# Designing a minibinder against Large polyvalent protein-associated domain-containing protein from Bacteroidaceae

Target sequence: MEKILRLQRLGRNYWGNIAYEDKESEKIYFDIEDGHSDNPQLYTSSPSDDIDGEPNFPITTKYEIVNPITKEEKLQEKFRHEYMMLSRLKEDCIGYLTDGDWRYHQVSRIWANDEREHIDEMRRLWNMLPVKPEWLTMEQINEYAARMISTSHTPSPFYTAEI

Starting binder sequence: MSLSTIFKILYRLKKMLKMDPEDIDMKELNKLFDEVKDVIKYFENSDSKYIKYLVNEAKDFSYALEEEYDRIR

A model of the two together, with the target as the first chain:
Amino acid sequence: MEKILRLQRLGRNYWGNIAYEDKESEKIYFDIEDGHSDNPQLYTSSPSDDIDGEPNFPITTKYEIVNPITKEEKLQEKFRHEYMMLSRLKEDCIGYLTDGDWRYHQVSRIWANDEREHIDEMRRLWNMLPVKPEWLTMEQINEYAARMISTSHTPSPFYTAEI
Amino acid sequence: MSLSTIFKILYRLKKMLKMDPEDIDMKELNKLFDEVKDVIKYFENSDSKYIKYLVNEAKDFSYALEEEYDRIR
Repeated sequence: MEKILRLQRLGRNYWGNIAYEDKESEKIYFDIEDGHSDNPQLYTSSPSDDIDGEPNFPITTKYEIVNPITKEEKLQEKFRHEYMMLSRLKEDCIGYLTDGDWRYHQVSRIWANDEREHIDEMRRLWNMLPVKPEWLTMEQINEYAARMISTSHTPSPFYTAEI
Repeated sequence: MSLSTIFKILYRLKKMLKMDPEDIDMKELNKLFDEVKDVIKYFENSDSKYIKYLVNEAKDFSYALEEEYDRIR
């Protein structure tokens, strides 16, 4: 019987390659095809135990992935940049609300330099995601909106923006 | 180099900027500045609004951290 590596998928590393581990040897292997292939050519590095290693050495050893990516995970991977951007915009809300004076020196800017546009972009990203993140609910976005956009967001009937 | 790299760099910049300046390891700070320069250079010519936003934040965080570094000297 031919020996087959049994690999645990770890996720993307610093370089954006998908890392896999052989638990028995603790050796790390890389997919440099961005997860587009179900049967990628895998690579290793020197040292071979570094998850952030460079994929310099193609392998010929046969392998089996013990935790293959699910349909849901594949769909999430398709939107990984949108998840990351939404996470960044959330962090910008936290920065906006937490550090008043530091805020205007701080580069935690808000999208379009406008509180309303920032929240609208967060809602747009959140609504487009196929699986909603556990770390951010629409209720939380609305709470950020209420705190970042003053209670006068709905113009007072005494306001005339035109004067 | 990947887009996830710039998100990791932004996280590290913000984290270090919030640290007490006395606790900052200058060797790690200089290493971070070098990584930031590489990331900014790699993405500098992107037409993506998101990448431009993230690159601009990385530049501003790096500048703010550099000012903190100069202040403690």

All structures and binding effects described here are computed predictions rather than measurements.

## Around target Y14 and the target's helical face

Round 1. Binder K8, in helix 1, rests against target Y14. What happens with K to M at position 8?

Result: Predicted affinity is higher, and the mutation enters the parent sequence, the design on which the next round builds. M8 touches the same tyrosine. An uncharged, flexible side chain probably suits the aromatic ring better than lysine does.

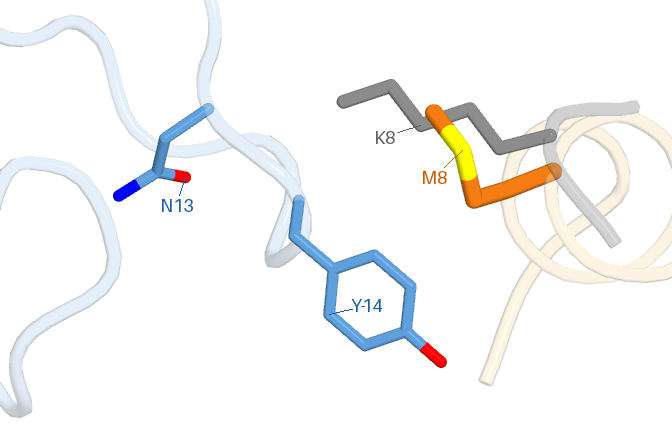
K to M at position 8, with the old side chain in gray, the new one in orange, and target N13 and Y14 in blue. These views use one predicted model apiece and draw its polar contacts as dashes; some don't hold up in repeat predictions, and the text doesn't count them.

Round 2. Binder Y50, in helix 3, lies against target M85, W111, E121 and L125 and hydrogen-bonds to E121 and R124. How does Y to M at position 50 fare?

Result: Predicted affinity is far lower, so Y50 stays. Methionine reaches only target M85, and binder F7 loses contact with target R88. The site appears to need both a ring to fill it and a hydroxyl for its polar edge.

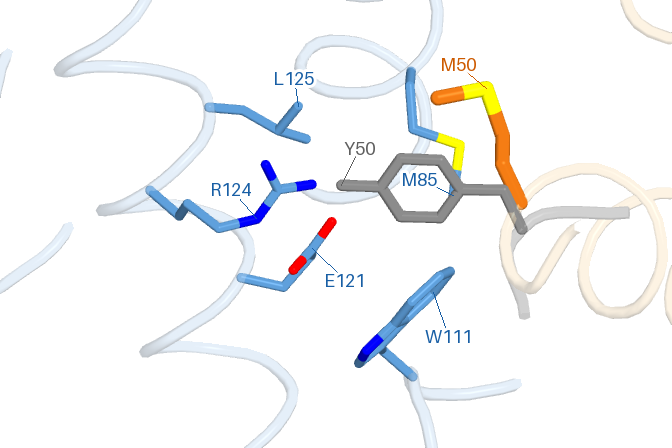
Y to M at position 50, with target M85, W111, E121, R124 and L125.

Round 3. Binder D60, also in helix 3, touches target V107 and forms a salt bridge with target R109. What does D to T at position 60 do?

Result: The variant has much lower predicted affinity and is dropped. It cannot be placed reliably on the target. Neutral threonine cannot form the salt bridge, which is the likely cost.

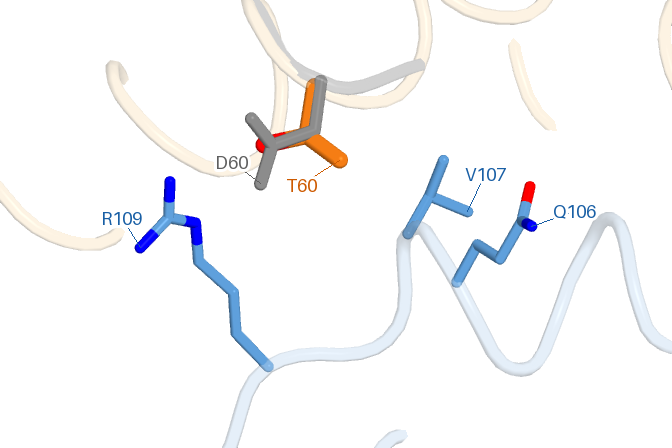
D to T at position 60, overlaid on the parent's pose beside target Q106, V107 and R109.

Round 4. Binder K14, in helix 1, forms a salt bridge with target E91 but sits near the positive charge of target R88. What follows from K to Y at position 14?

Result: Predicted affinity is far lower, and the parent sequence is unchanged. No dependable bound structure emerges. A bulky, neutral ring may fit poorly among these charged side chains.

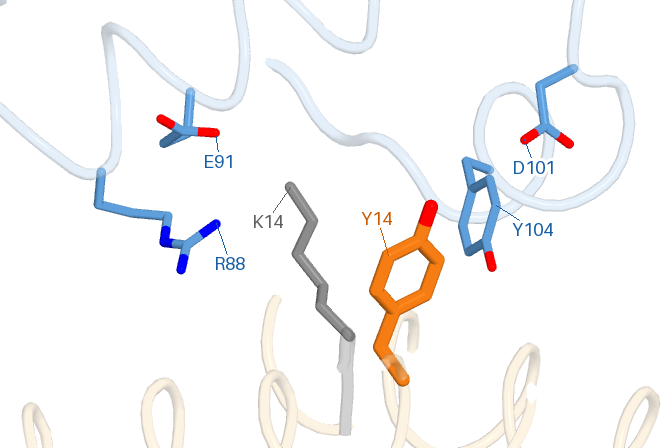
K to Y at position 14, overlaid on the parent's pose near target R88, E91, D101 and Y104.

Round 5. Binder L10, in helix 1, only grazes target R88. What is the effect of L to F at position 10?

Result: Leucine is retained, because predicted affinity is much lower with phenylalanine. The variant's placement is uncertain, so contacts offer no explanation. Leucine's shape may matter more than its light contact suggests.

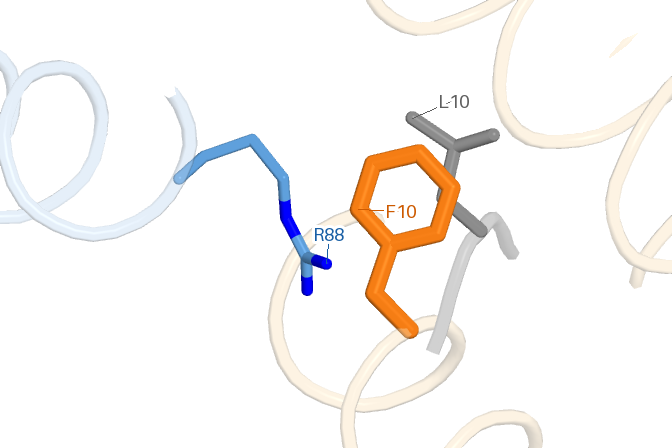
L to F at position 10, beside target R88.

Round 6. Binder S4, early in helix 1, makes marginal contact with target H81 and M84. What comes of S to Y at position 4?

Result: This gives far lower predicted affinity and no well-defined complex, so S4 stays. There is plausibly too little room for a large ring where this end of the helix meets the target.

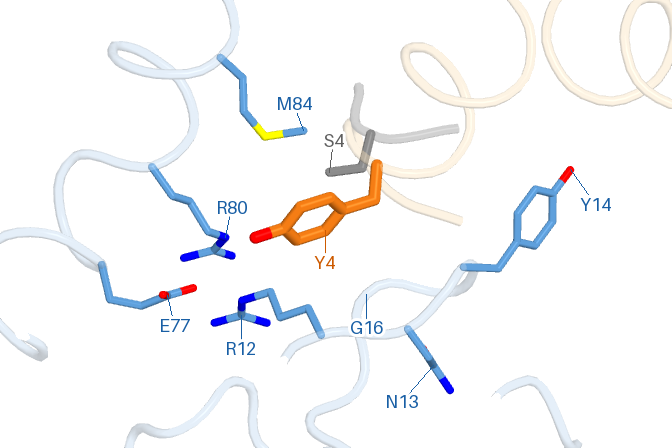
S to Y at position 4, with target R12, Y14, G16, R80 and M84.

Round 7. Binder Y53, in helix 3, nestles among target M85, L89, D92, R109, I110 and W111, hydrogen-bonding to D92 and the R109 backbone. How does Y to A at position 53 turn out?

Result: Predicted affinity is much lower, and the tyrosine is kept. The variant has no convincing bound arrangement. Alanine lacks both ring and hydroxyl, so it presumably leaves the pocket empty and the hydrogen bonds unmade.

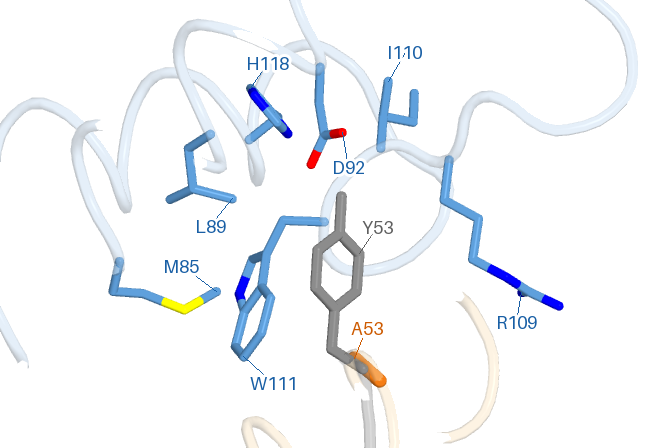
Y to A at position 53, overlaid on the parent's pose among target M85, L89, D92, R109, I110 and W111.

## Binder helix 2 and the charges around target R88

Round 8. Binder E35, in helix 2, just brushes target Y14. What happens with E to G at position 35?

Result: Predicted affinity is higher, and G35 joins M8 in the parent sequence. Glycine makes no consistent target contact, but the binder shifts. Binder S2 now touches target D34, and binder S4 hydrogen-bonds to D34 through both backbone and side chain. Meanwhile, binder K14 loses its salt bridge to target E91, and binder Y50 and L54 lose their packing against target E121 and M85, respectively. The benefit seems indirect: removing the glutamate may let the start of helix 1 settle against the target.

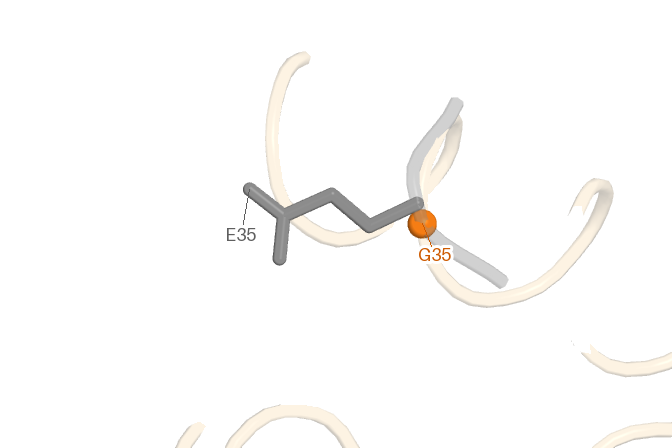
E to G at position 35, with the old binder overlaid on the new pose and no target residue close enough to draw.

Round 9. Binder E57, in helix 3, forms a salt bridge with target R88 while lying near the negative target D92. What does E to K at position 57 bring?

Result: The charge reversal leaves predicted affinity far lower and the binding geometry unresolved, so E57 remains. Lysine could in principle pair with target D92, but trading attraction to R88 for repulsion probably outweighs that.

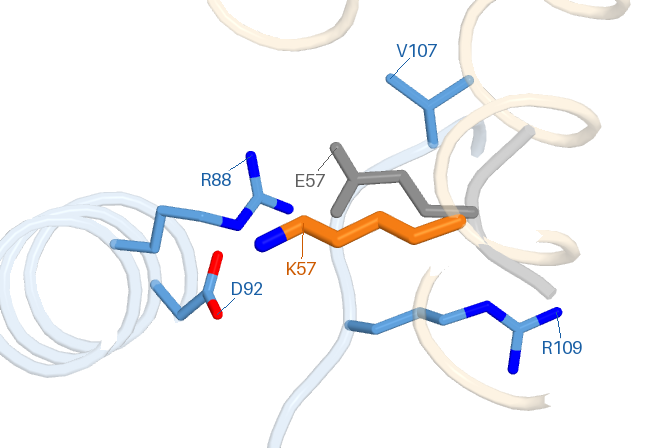
E to K at position 57, overlaid on the parent's pose with target R88, D92, V107 and R109.

Round 10. Binder L32, in helix 2, leans on target W15. How does L to Q at position 32 fare?

Result: Predicted affinity is much lower, and the mutation is discarded. No trustworthy complex is obtained. A polar amide is likely a poor substitute for leucine against the broad tryptophan ring.

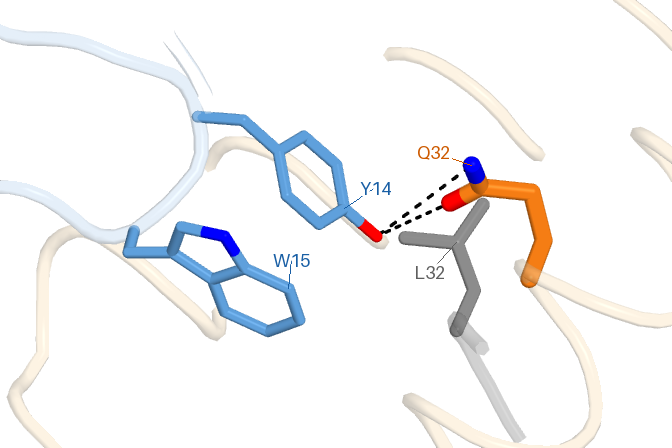
L to Q at position 32, beside target Y14 and W15.

## Along binder helix 1

Round 11. Binder F7 sits against target M84 and M85. What is the effect of F to M at position 7?

Result: Predicted affinity is lower, so F7 stays. M7 touches both target methionines and also R88, while binder E68 gains a salt bridge with target R103. The added contacts do not explain the decline, though a rigid ring may cover this patch better than a flexible chain.

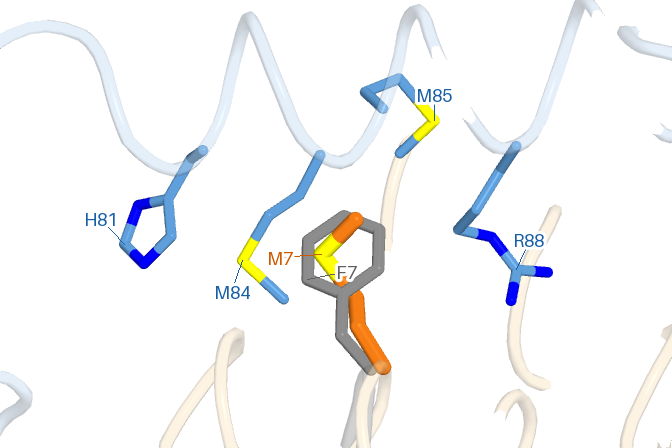
F to M at position 7, with target H81, M84, M85 and R88.

Round 12. Starting again from binder F7 against target M84 and M85, what does F to Y at position 7 do?

Result: Tyrosine also gives lower predicted affinity and is not kept. It retains both methionine contacts, and it touches and hydrogen-bonds to target H81. The binder's L3 backbone bonds to target D34, and binder S4 meets target G16 and M84. Partly burying a hydroxyl may cost more than these contacts return. Together, the two variants suggest a preference for a nonpolar ring.

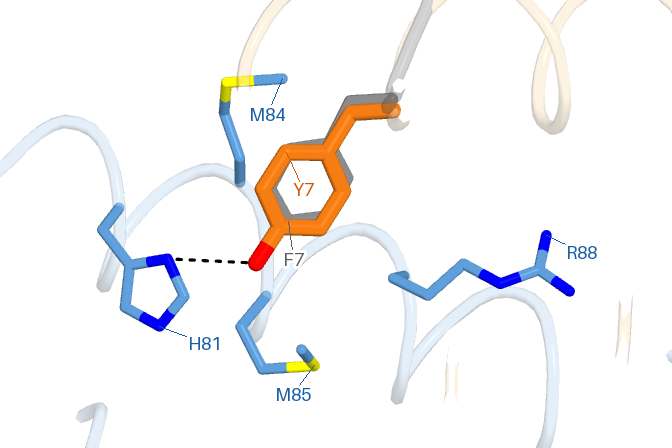
F to Y at position 7, with target H81, M84, M85 and R88.

Round 13. Binder R12 lies against target Y14 and hydrogen-bonds to its backbone. What follows from R to Q at position 12?

Result: Predicted affinity is about the same, and the parent sequence keeps arginine. Q12 still touches target Y14 but lacks the hydrogen bond. Among other changes, binder K14 switches its salt bridge from target D92 to E91, and binder E28 loses a hydrogen bond to target Y14 as binder K31 comes into contact with that residue. The gains and losses may cancel.

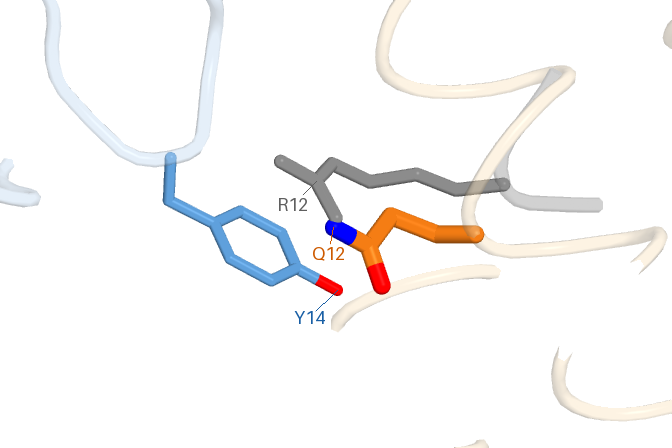
R to Q at position 12, beside target Y14.

Round 14. Binder L10 still only skims target R88. How does L to W at position 10 turn out?

Result: Predicted affinity is lower, and L10 stays. W10 presses against target R88 and E91, but binder K14 loses its salt bridge to target D92, and binder S2 moves from target D34 to N17 and I32. An aromatic ring here may disturb the surrounding fit. Size alone is not the explanation, since the smaller phenylalanine costs more, albeit in an earlier parent sequence.

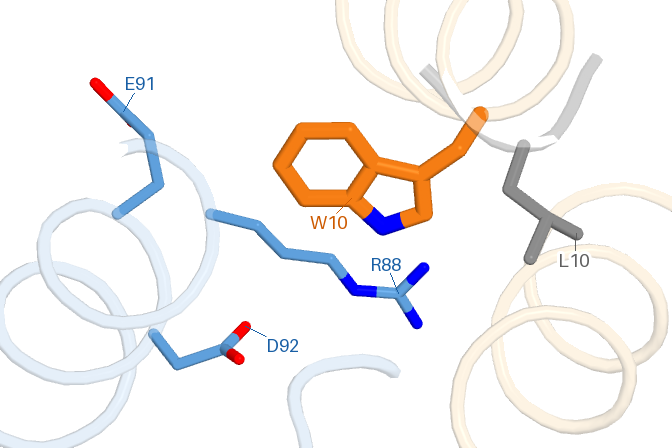
L to W at position 10, with target R88, E91 and D92.

## The target's loops and charged rim

Round 15. Binder E28, in helix 2, both touches and hydrogen-bonds to target Y14. What comes of E to K at position 28?

Result: With lysine, predicted affinity is far lower and the binder's position is unclear, so E28 is kept. Glutamate can accept a hydrogen bond from the tyrosine hydroxyl, whereas a charged lysine side chain cannot. That bond also disappears in round 13 with little effect, so the reversed charge probably contributes.

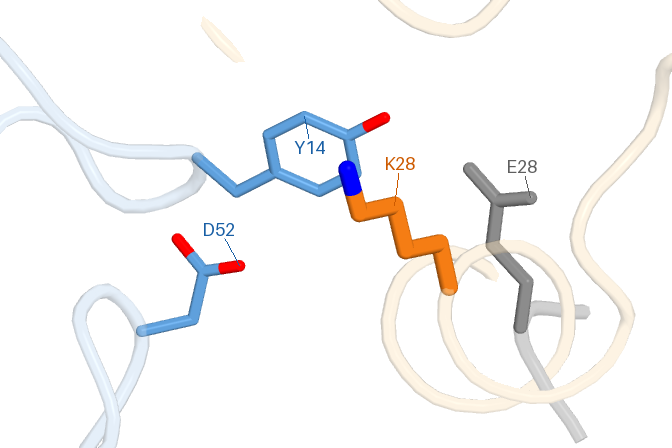
E to K at position 28, with target Y14 and D52.

Round 16. Binder R12 contacts target Y14 and hydrogen-bonds to its backbone. What happens with R to H at position 12?

Result: Predicted affinity is higher, and H12 is carried forward. Histidine preserves both interactions. Binder S4, L32 and Y50 gain packing against target G16, Y14 and E121, respectively, while binder T5 loses a hydrogen bond to target N17 and binder K14 its salt bridge to target D92. The compact ring may allow a closer fit while keeping the bond that glutamine lacks.

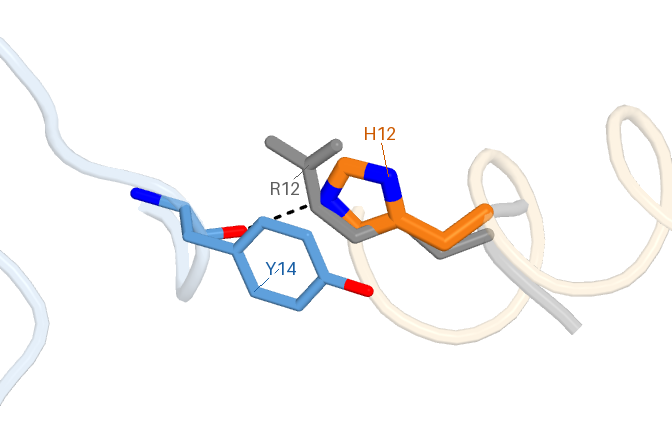
R to H at position 12, beside target Y14.

Round 17. Binder A64, in helix 3, scarcely reaches target V107. What does A to V at position 64 do?

Result: Predicted affinity is essentially unchanged, and A64 stays. Valine makes contact with target R103 and V107, but this peripheral packing apparently adds little.

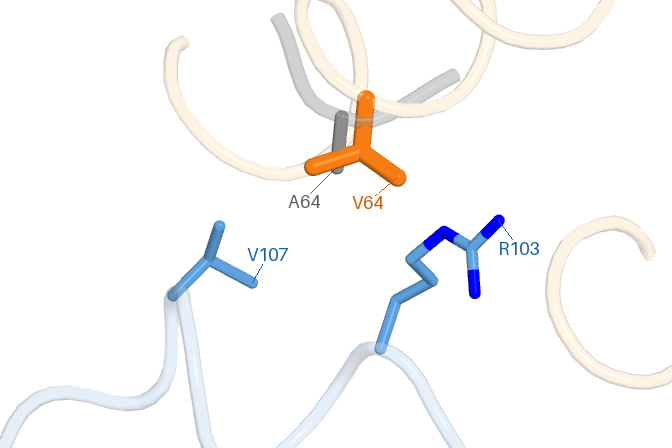
A to V at position 64, with target R103 and V107.

Round 18. Binder K14 now has no salt bridge to the target and still lies near the like-charged target R88. How does K to D at position 14 fare?

Result: The mutation gives higher predicted affinity and is adopted. D14 forms a salt bridge with target R88, and binder L10 now rests against that arginine too. Turning repulsion into attraction, which tyrosine's neutral ring cannot match, likely outweighs placing aspartate near the negative target E91.

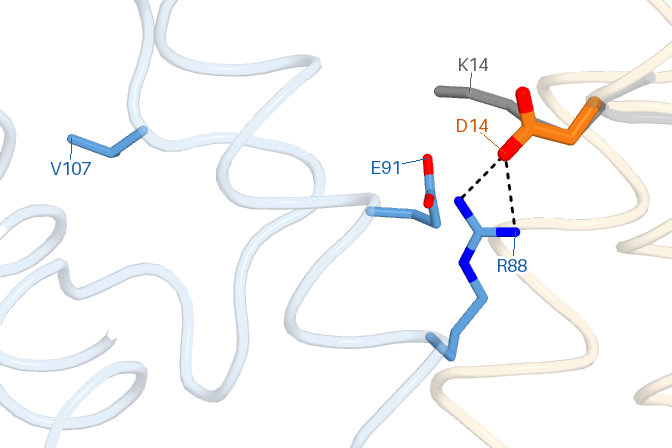
K to D at position 14, with target R88, E91 and V107.

## The whole interface

The best design combines K to M at position 8, R to H at position 12, K to D at position 14 and E to G at position 35. Its predicted affinity is far higher than that of the starting binder, and its interface is modelled with confidence.

Final binder sequence: MSLSTIFMILYHLDKMLKMDPEDIDMKELNKLFDGVKDVIKYFENSDSKYIKYLVNEAKDFSYALEEEYDRIR

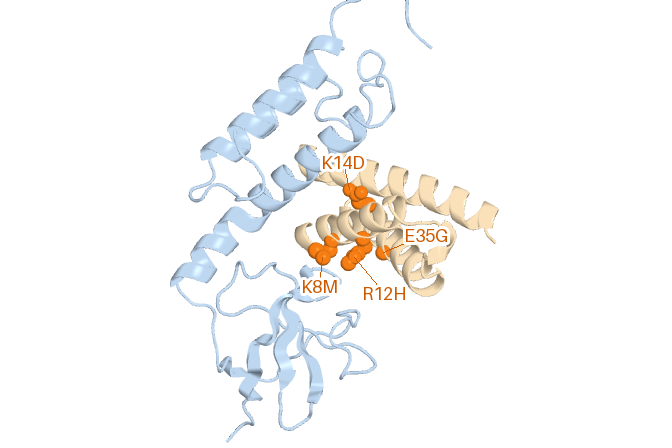
The final complex, with the target in pale blue, the binder in pale orange and side chains that differ from the start as orange spheres.

The predictions favor aromatic side chains around target M85. Binder Y50 and Y53 combine packing with hydrogen bonds, to target E121 and R124 for Y50 and to target D92 and the R109 backbone for Y53. At binder position 7, phenylalanine is preferred over methionine or tyrosine.

They also favor acidic residues facing the target's arginines: binder D14 and E57 for R88, and binder D60 for R109. At the target's Y14 and W15 loop, the preferred binder residues are nonpolar M8 and L32, both against W15 in the final model, and hydrogen-bonding H12 and E28. Small residues suit binder positions 4 and 35, where serine bonds to target R12, D34 and R80 and glycine appears to help the binder settle.

The predictions argue against removing either anchoring tyrosine, neutralizing binder D60, making binder positions 28 or 57 positive, or making position 32 polar. Aromatic rings are likewise disfavored at binder positions 4, 10 and 14. Extra contacts alone, as at positions 7, 10 and 64, do not ensure higher predicted affinity.